A phenylalanine on a helix near the N terminus is the landmark of this site on the bacterial protease synthase and sporulation protein PAI 2. Nonpolar strand residues lie beside it, and the rest of the surface comes mainly from an N-terminal loop and from a helix that leads into a proline-rich tail.

The target sequence is: MYIPKHFEPDDQAAQFFLDAINSGHLVTNSTSGLASTFIPVLYRTASKSIVGHLARGNPQWSLATAQEALFITTVNDAYISPSWYASKQLHGKVVPTWDYMIAHVYGDLIIHDDVDWLRAQVSALTDKFESARPKPWKLDDAPETYVAAQLKAIVGIEIKVTRLEVSFKMSQNKTNEDLDGVIEGLMQEGKRAISEQVKQLRPAPRLPTN

The starting design, a 73-residue minibinder, is: GPSSAAIEKLRKMLEKALARAKAQGMMFRVLFILLLLQRLRQFAERGDDDDDDDEDELDDIFDWLKELEDDDQ

Modelled complex:
């Protein structure tokens, strides 16, 4: 199966991918050089924006000189040993590689210092990551005066998405036999999440062997 | 090259596979099928200019779907 390592997804695939983004590195430019901060984020479909927040004391938001920002997210990645390939036994023409899925999100940076915006963003972020828990924690569970003080300590970040570039190398171009070796090798090393992701690229996902 | 009918058949098969992947919560499979749909759409939007046998450009999508059909019974 051929999928290019680098491509720009169309609107449907971009929407699906952007909805799945949880966190990454906000990269901005300034007269002092590049700055980067790891932040949790959400995608807002209505505004086509990634939204998050920085600590107010982080100078990145006040020193950024360029309109454009870059958000870098790594969905998953792992080392792939050539010892896992069936092809090693067959002909030995194997080399090590790295599997990964990475996105570069480019967009126009907007700074928010509005308490209502900040409260909405923090609440939405919390609700997304609490939704699967048996007893979801909510922002309203905390004392209001404490929450208000915490919101004064942050600044809102919005990136209005202009371009998305995906780097995708997940063993999709390997034979089914080599792919099975990758899936099993990753499982044996405790890399369950990426093993399951690679497995989903087969036409018929294999059932676990028993 | 593949006809309009062949492209539409591939699209329908990919949409069926997409719906199944969504129902099973297979997030990476959903993204993968969406990328295949994008590739198919871009191929179809090249217009009528090339007289090369473009069927080979989609053979891997066809083979992927054919293997799925065989397993699906």
């Amino acid at each position: 199966m051929y999928i290019p390592k680098h491509f720009e997804p169309d609107d449907q695939a971009a929407q699906f991918f952007l909805d799945a983004i949880n966190s990454g590195h906000l990269v901005t430019n300034s007269t002092s050089g590049l700055a980067s901060t790891f932040i949790p984020v959400l995608y807002r479909t209505a505004s086509k924006s990634i939204v998050g927040h920085l600590a107010r004391g982080n100078p990145q938001w006040s020193l950024a000189t360029a309109q454009e920002a870059l958000f870098i997210t790594t969905v998953n990645d792992a080392y792939i040993s050539p010892s896992w390939y069936a092809s090693k036994q067959l002909h030995g023409k194997v080399v090590p590689t790295w599997d990964y899925m990475i996105a570069h999100v480019y967009g126009d940076l907007i700074i928010h210092d509005d308490v209502d915006w900040l409260r909405a963003q923090v609440s939405a972020l919390t609700d997304k990551f609490e939704s699967a828990r048996p007893k979801p924690w909510k922002l309203d569970d905390a004392p209001e005066t404490y929450v208000a003080a915490q919101l004064k300590a942050i600044v809102g970040i919005e990136i209005k998405v202009t371009r998305l570039e995906v780097s995708f190398k997940m063993s999709q171009n390997k034979t089914n036999e080599d792919l099975d070796g990758v899936i099993e090798g990753l499982m044996q090393e405790g890399k369950r999440a990426i093993s399951e992701q690679v497995k989903q690229l087969r036409p018929a996902p294999r059932l676990p062997t028993n | 090259g593949p006809s309009s009918a062949a492209i539409e058949k591939l699209r329908k098969m990919l949409e069926k596979a997409l719906a199944r992947a969504k129902a099973q919560g297979m997030m990476f499979r959903v993204l993968f099928i969406l990328l295949l749909l994008q590739r198919l759409r871009q191929f179809a939007e090249r217009g009528d200019d090339d007289d090369d046998d473009d069927e080979d450009e989609l053979d891997d999508i066809f083979d992927w779907l054919k293997e799925l059909e065989d397993d699906d019974q």

Every structure and shift in binding described here is a computational prediction, not an observation.

The binder presents mainly its second helix. Its Met27, Val30, Leu31 and Leu34 gather around the landmark, target Phe16. At one end of this helix, binder Phe28 and Arg29 make backbone hydrogen bonds to target Gln200, and toward the other, binder Gln38 and Arg41 meet the loop around target Asp10. The third helix adds contacts along the edge. Each step starts from the parent, the best design so far.

The first step combines Q38R and E67S. Binder Gln38 hydrogen-bonds to the backbone of target Glu8 and Asp10 and rests against Pro9 and Asp10, while binder Glu67, in the third helix, bonds to target Asn176 and touches Pro203. The pair is expected to weaken binding, and the parent stays. Arg38 keeps only the bond to Glu8, and Ser67 only the contact with Pro203. Arginine may fit the loop less well than glutamine, and serine is probably too short to reach Asn176, but the two effects cannot be separated.

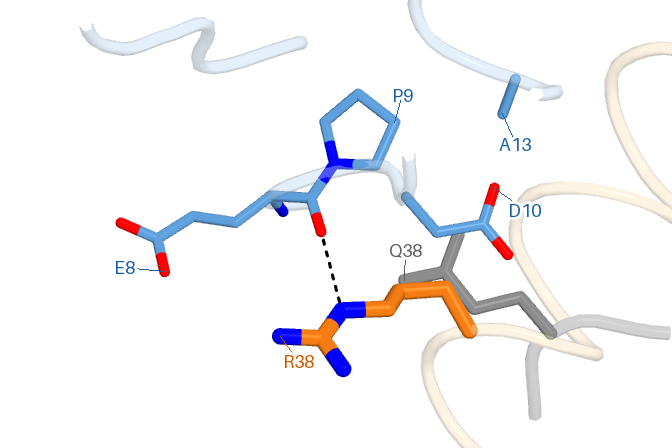
Q38R is shown beside target Glu8, Pro9, Asp10 and Ala13, with the old side chain gray, the new one orange and the target's residues blue. Here and below, any dashes link polar atoms that lie close in one sampled model; the text counts only contacts that most of the models share.

The next change is D52E, at a third-helix aspartate with no steady hold on the target. If the binder takes it on, its engagement will likely be preserved, and the parent is retained. Glu52 finds no partner either. A hydrogen bond from binder Arg39 to the backbone of target Tyr2 disappears, which suggests that this bond is worth little.

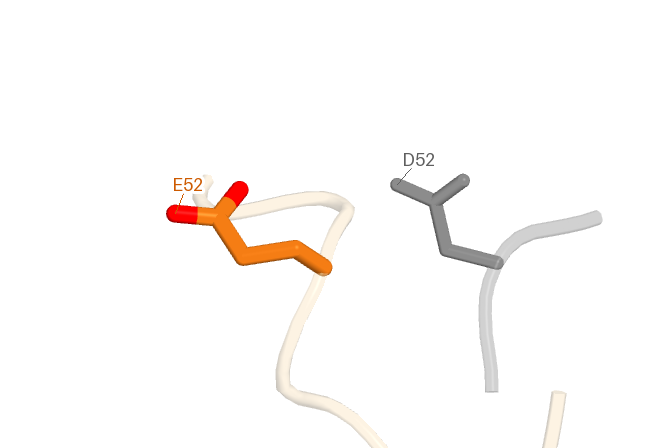
D52E is shown with the old binder laid onto the new pose and no target residue close enough to draw.

Q38K and D60V follow together. Binder Gln38 holds the target's loop as before, and Asp60, in the third helix, touches target Met1 and bonds to the backbone of Tyr2. The resulting design is predicted to bind more loosely than the parent and is set aside. Lys38 lies against Glu8 and Pro9 and keeps the Glu8 bond but loses Asp10, while Val60 retains only Met1. A glutamine amide can both donate and accept hydrogen bonds, whereas lysine and arginine side chains only donate. That may explain why both miss Asp10, although neither is tested alone.

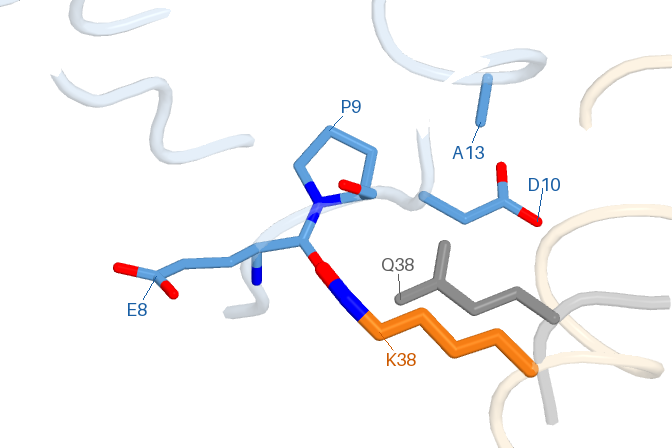
Q38K is shown with target Glu8, Pro9, Asp10 and Ala13.

R39Y replaces the second-helix arginine that bonds to the backbone of target Tyr2. By the model's reckoning, the variant is about as good a binder as the parent, which remains in place. Tyr39 makes no steady contact, and binder Phe28 trades target Val75 for Phe168, Met170 and Leu201. The bond to Tyr2 again appears dispensable.

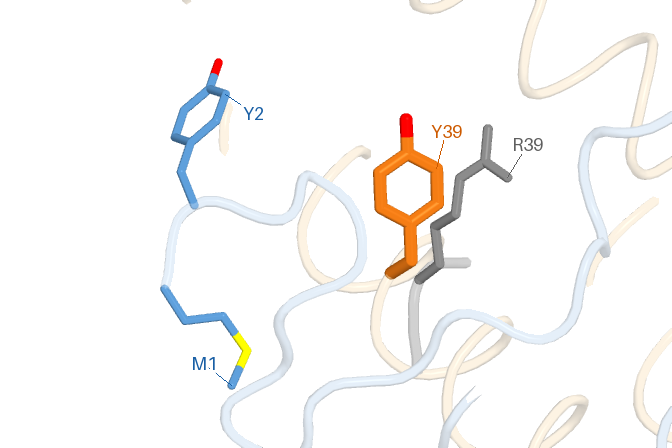
R39Y is shown with target Met1 and Tyr2.

The next step makes M27V and F28Q at the start of the second helix. Binder Met27 leans on target Phe16, and Phe28 sits among target Val75, Met101, Gln197 and Gln200. These changes are expected to weaken binding greatly and are dropped. The model cannot place the variant reliably, so there are no new contacts to read. A polar amide may be costly near Val75 and Met101, and the short, branched valine favors a helix less than methionine does. Either could contribute.

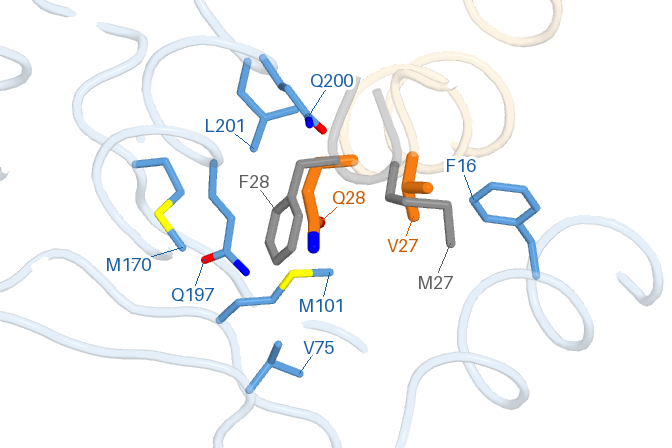
F28Q and M27V are shown with target residues including Phe16, Val75, Met101 and Gln200.

M27F and L31F alter two positions one helical turn apart. Binder Met27 touches target Phe16, and Leu31 touches target Phe16, Phe17 and Met101. With both changes, the binder's engagement will likely be enhanced, and this design becomes the parent. The pose shifts as Phe27 extends to target Phe17 and Ala20, and Phe31 adds target Pro9, Ala13 and Val166. The broad rings plausibly cover this nonpolar patch more completely, though the credit belongs to the pair. The gain comes despite the loss of hydrogen bonds from binder Arg39 and Glu67.

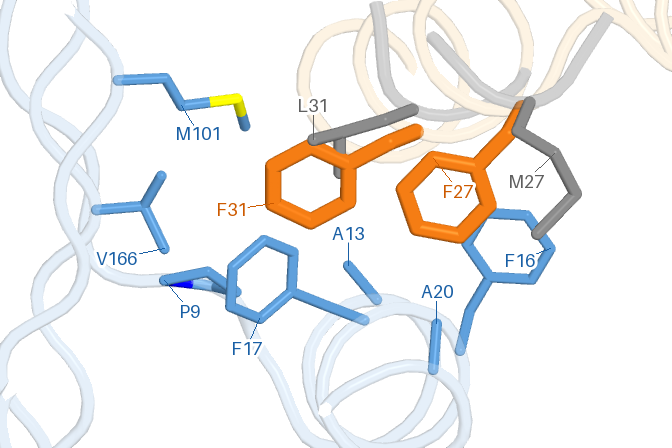
L31F and M27F are shown with target Pro9, Ala13, Phe16, Phe17, Ala20, Met101 and Val166.

D70K reverses a charge on the third helix, where binder Asp70 only grazes target Leu207. The resulting design is computed to bind about as tightly as the parent and is not adopted. Lys70 has no steady partner, and binder Glu67 regains its contact with target Pro203. Charge seems to matter little at so peripheral a position.

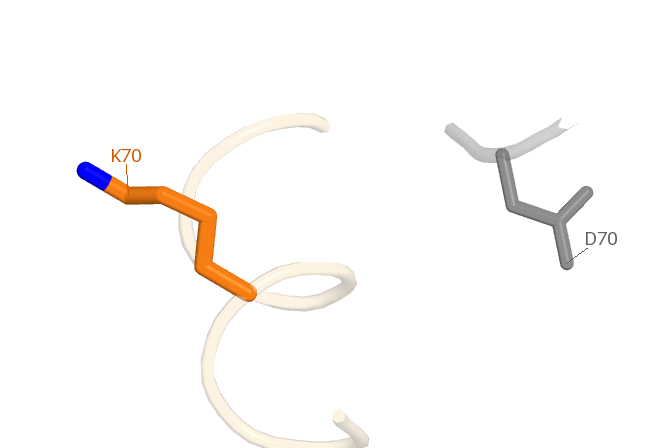
D70K is shown with the old binder laid onto the new pose and no target residue near enough to appear.

R41Y and D63E come next. Binder Arg41 forms a salt bridge with target Asp10, and Asp63, in the third helix, rests on target Met1. The model rates this variant a weaker binder than the parent, so neither change is kept. Neither new side chain holds a steady contact, although binder Asp60 picks up target Met1 and Tyr2. The lost salt bridge is a likely cause, since neutral tyrosine cannot replace the charge, but D63E may share the cost.

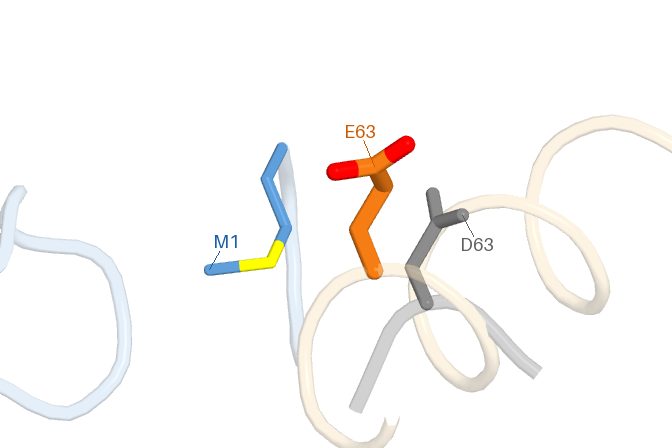
D63E is shown with target Met1.

Another step pairs L34I with R39M. Binder Leu34 lies across target Gln12, Ala13 and Phe16, and Arg39 in this parent touches target Pro4. The combination is expected to weaken binding sharply and is discarded. The pose moves, Ile34 loses Gln12 while keeping Ala13 and Phe16, and Met39 has no steady contact. Position 39 accepted tyrosine in the earlier parent, so suspicion falls on isoleucine, whose branch next to the backbone may disturb the fit between helices. The modest loss of contacts does not fully explain so large an effect.

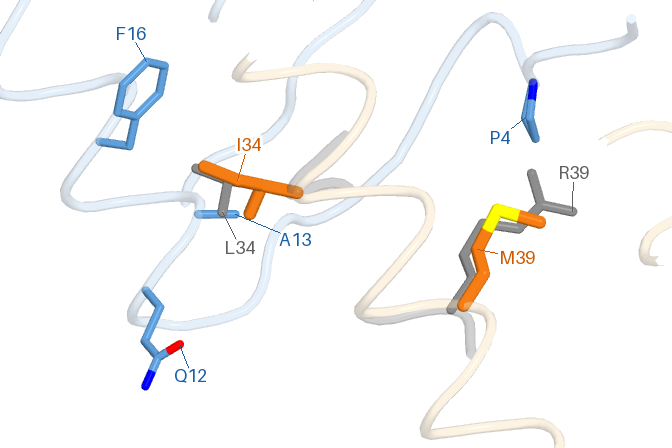
L34I and R39M are shown with target Pro4, Gln12, Ala13 and Phe16.

F32A changes a second-helix residue that nestles against target Ile3, Phe168 and Leu201. If the binder takes on this change, its engagement will likely be impaired, so Phe32 stays. Ala32 merely brushes Ile3 and Leu201, and the pose shifts. Binder Glu67 recovers its bond to target Asn176, but this apparently does not make up for the nonpolar surface that the ring covered.

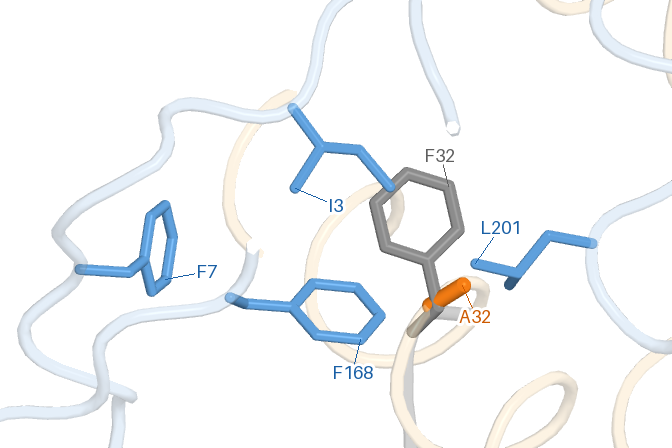
F32A is shown with target Ile3, Phe7, Phe168 and Leu201.

F27L and F28K are evaluated together. Binder Phe27 covers target Phe16, Phe17 and Ala20, while Phe28 contacts target Val75, Met101, Gln197 and Gln200. The result is predicted to be a far looser binder than the parent and is not carried forward. No dependable bound arrangement emerges. Like the earlier glutamine, lysine brings a polar group to a partly nonpolar recess, where shedding water would be costly. The smaller side chain at position 27 may add to the penalty.

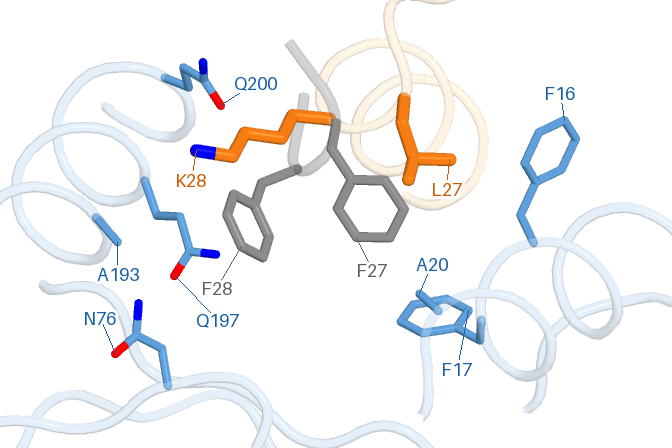
F28K and F27L are shown with target residues including Phe16, Phe17, Ala20, Gln197 and Gln200.

M26R and L34E follow. Binder Met26, in the loop before the second helix, touches target Gln200, and Leu34 contacts target Gln12, Ala13 and Phe16. By the model's reckoning, the variant is a much weaker binder, and the parent stands. Its placement on the target is too uncertain to assign contacts. A carboxylate would be poorly accommodated against Ala13 and Phe16, although the arginine could also be responsible.

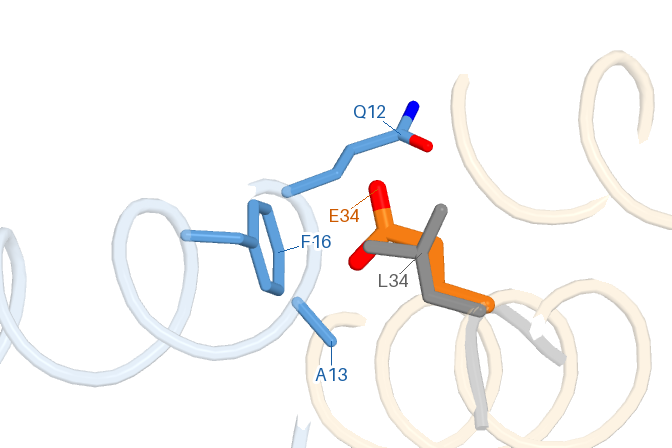
L34E is shown with target Gln12, Ala13 and Phe16, with the variant laid onto the earlier design's pose.

The next step joins M26R with F27L, replacing the binder methionine beside target Gln200 and the ring over target Phe16, Phe17 and Ala20. This pairing is expected to weaken binding greatly and is also left behind. Arg26 still touches Gln200, but Leu27 reaches only Phe16. Reduced coverage of the aromatic patch is a plausible reason. Each change has now appeared in two strongly disfavored variants, yet never alone, so their shares are unknown.

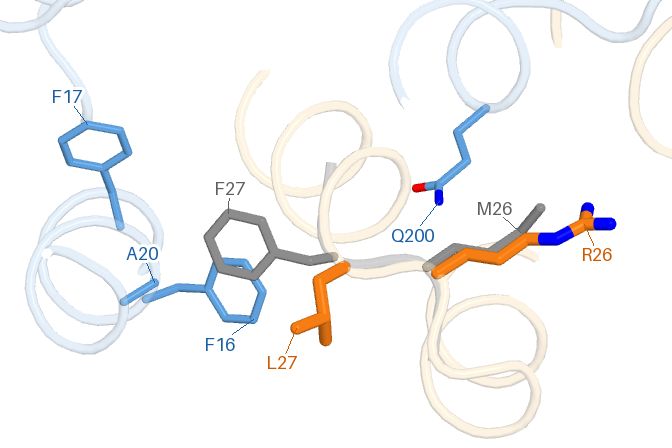
F27L and M26R are shown with target Phe16, Phe17, Ala20 and Gln200.

F28A is made by itself. Binder Phe28 sits against target Val75, Met101, Gln197 and Gln200, with its backbone bonded to Gln200. With alanine here, the binder's engagement will likely be enhanced, and the variant becomes the parent. Ala28 keeps Gln197, Gln200 and the backbone bond, gives up Val75 and Met101, and gains Leu201. The pose shifts, so that binder Phe31 leaves target Met101 and binder Phe32 reaches Ala204, Pro205 and Leu207 in the target's tail. The small side chain seems to let the helix settle into a better position. The earlier results with glutamine and lysine therefore probably reflect their long polar side chains or the accompanying changes, rather than a need for the ring.

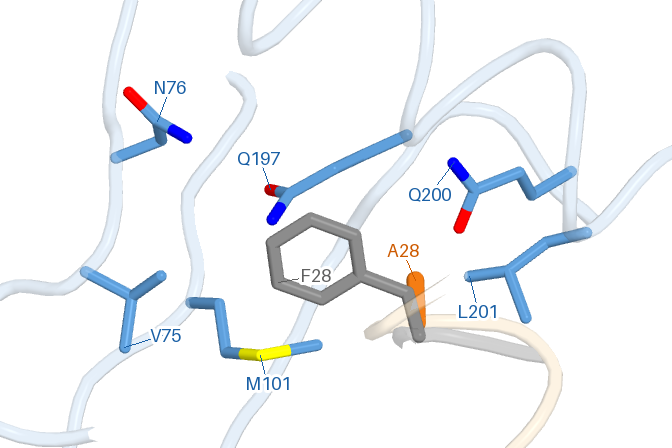
F28A is shown with target Val75, Asn76, Met101, Gln197, Gln200 and Leu201.

F32Y adds a hydroxyl to the binder ring that now contacts target Phe168, Leu201, Ala204, Pro205 and Leu207. The resulting design is modelled as binding about as tightly as the parent, which is retained. Tyr32 keeps all these contacts and adds a hydrogen bond to the backbone of Pro205, while binder Phe31 gains target Phe168. The new bond may do little more than repay the cost of taking the hydroxyl out of water.

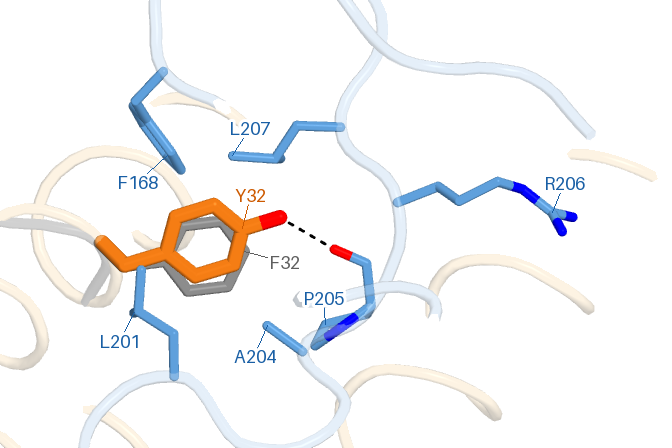
F32Y is shown with target Phe168, Leu201, Ala204, Pro205, Arg206 and Leu207.

The best design overall carries M27F, F28A and L31F. It is predicted to bind far better than the starting design, and its interface is modelled with confidence.

Its sequence is: GPSSAAIEKLRKMLEKALARAKAQGMFARVFFILLLLQRLRQFAERGDDDDDDDEDELDDIFDWLKELEDDDQ

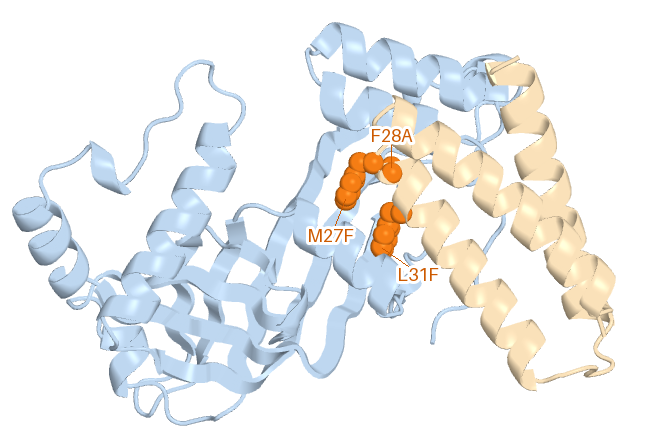
The final complex is shown with the target pale blue, the binder pale orange and the side chains that differ from the start as orange spheres.

For this target, the predictions favor a helix with a nonpolar face of carefully varied height. Phenylalanines at binder positions 27 and 31, favored as a pair, cover the patch around target Phe16 and Phe17. Position 28 does best with a small alanine that keeps the backbone bond to target Gln200. Position 32 calls for an aromatic ring, phenylalanine or tyrosine, against target Phe168, Leu201 and the tail. On the less certain evidence of paired changes, the binder should also keep Met26, Leu34 against the target's Phe16 helix, Gln38 for the backbone of the target's loop, and Arg41 for the charge of target Asp10.

The predictions disfavor trimming the ring at position 32. They also disfavor variants with long polar side chains at 28, smaller aliphatic ones at 27, isoleucine or glutamate at 34, or positive charges at 26 and 38, though none of these is isolated. Changes at outlying positions such as 52 and 70 offer little, and so does an extra hydrogen bond to the tail. The predicted gains come from matching the size of each nonpolar side chain to the space the target offers it.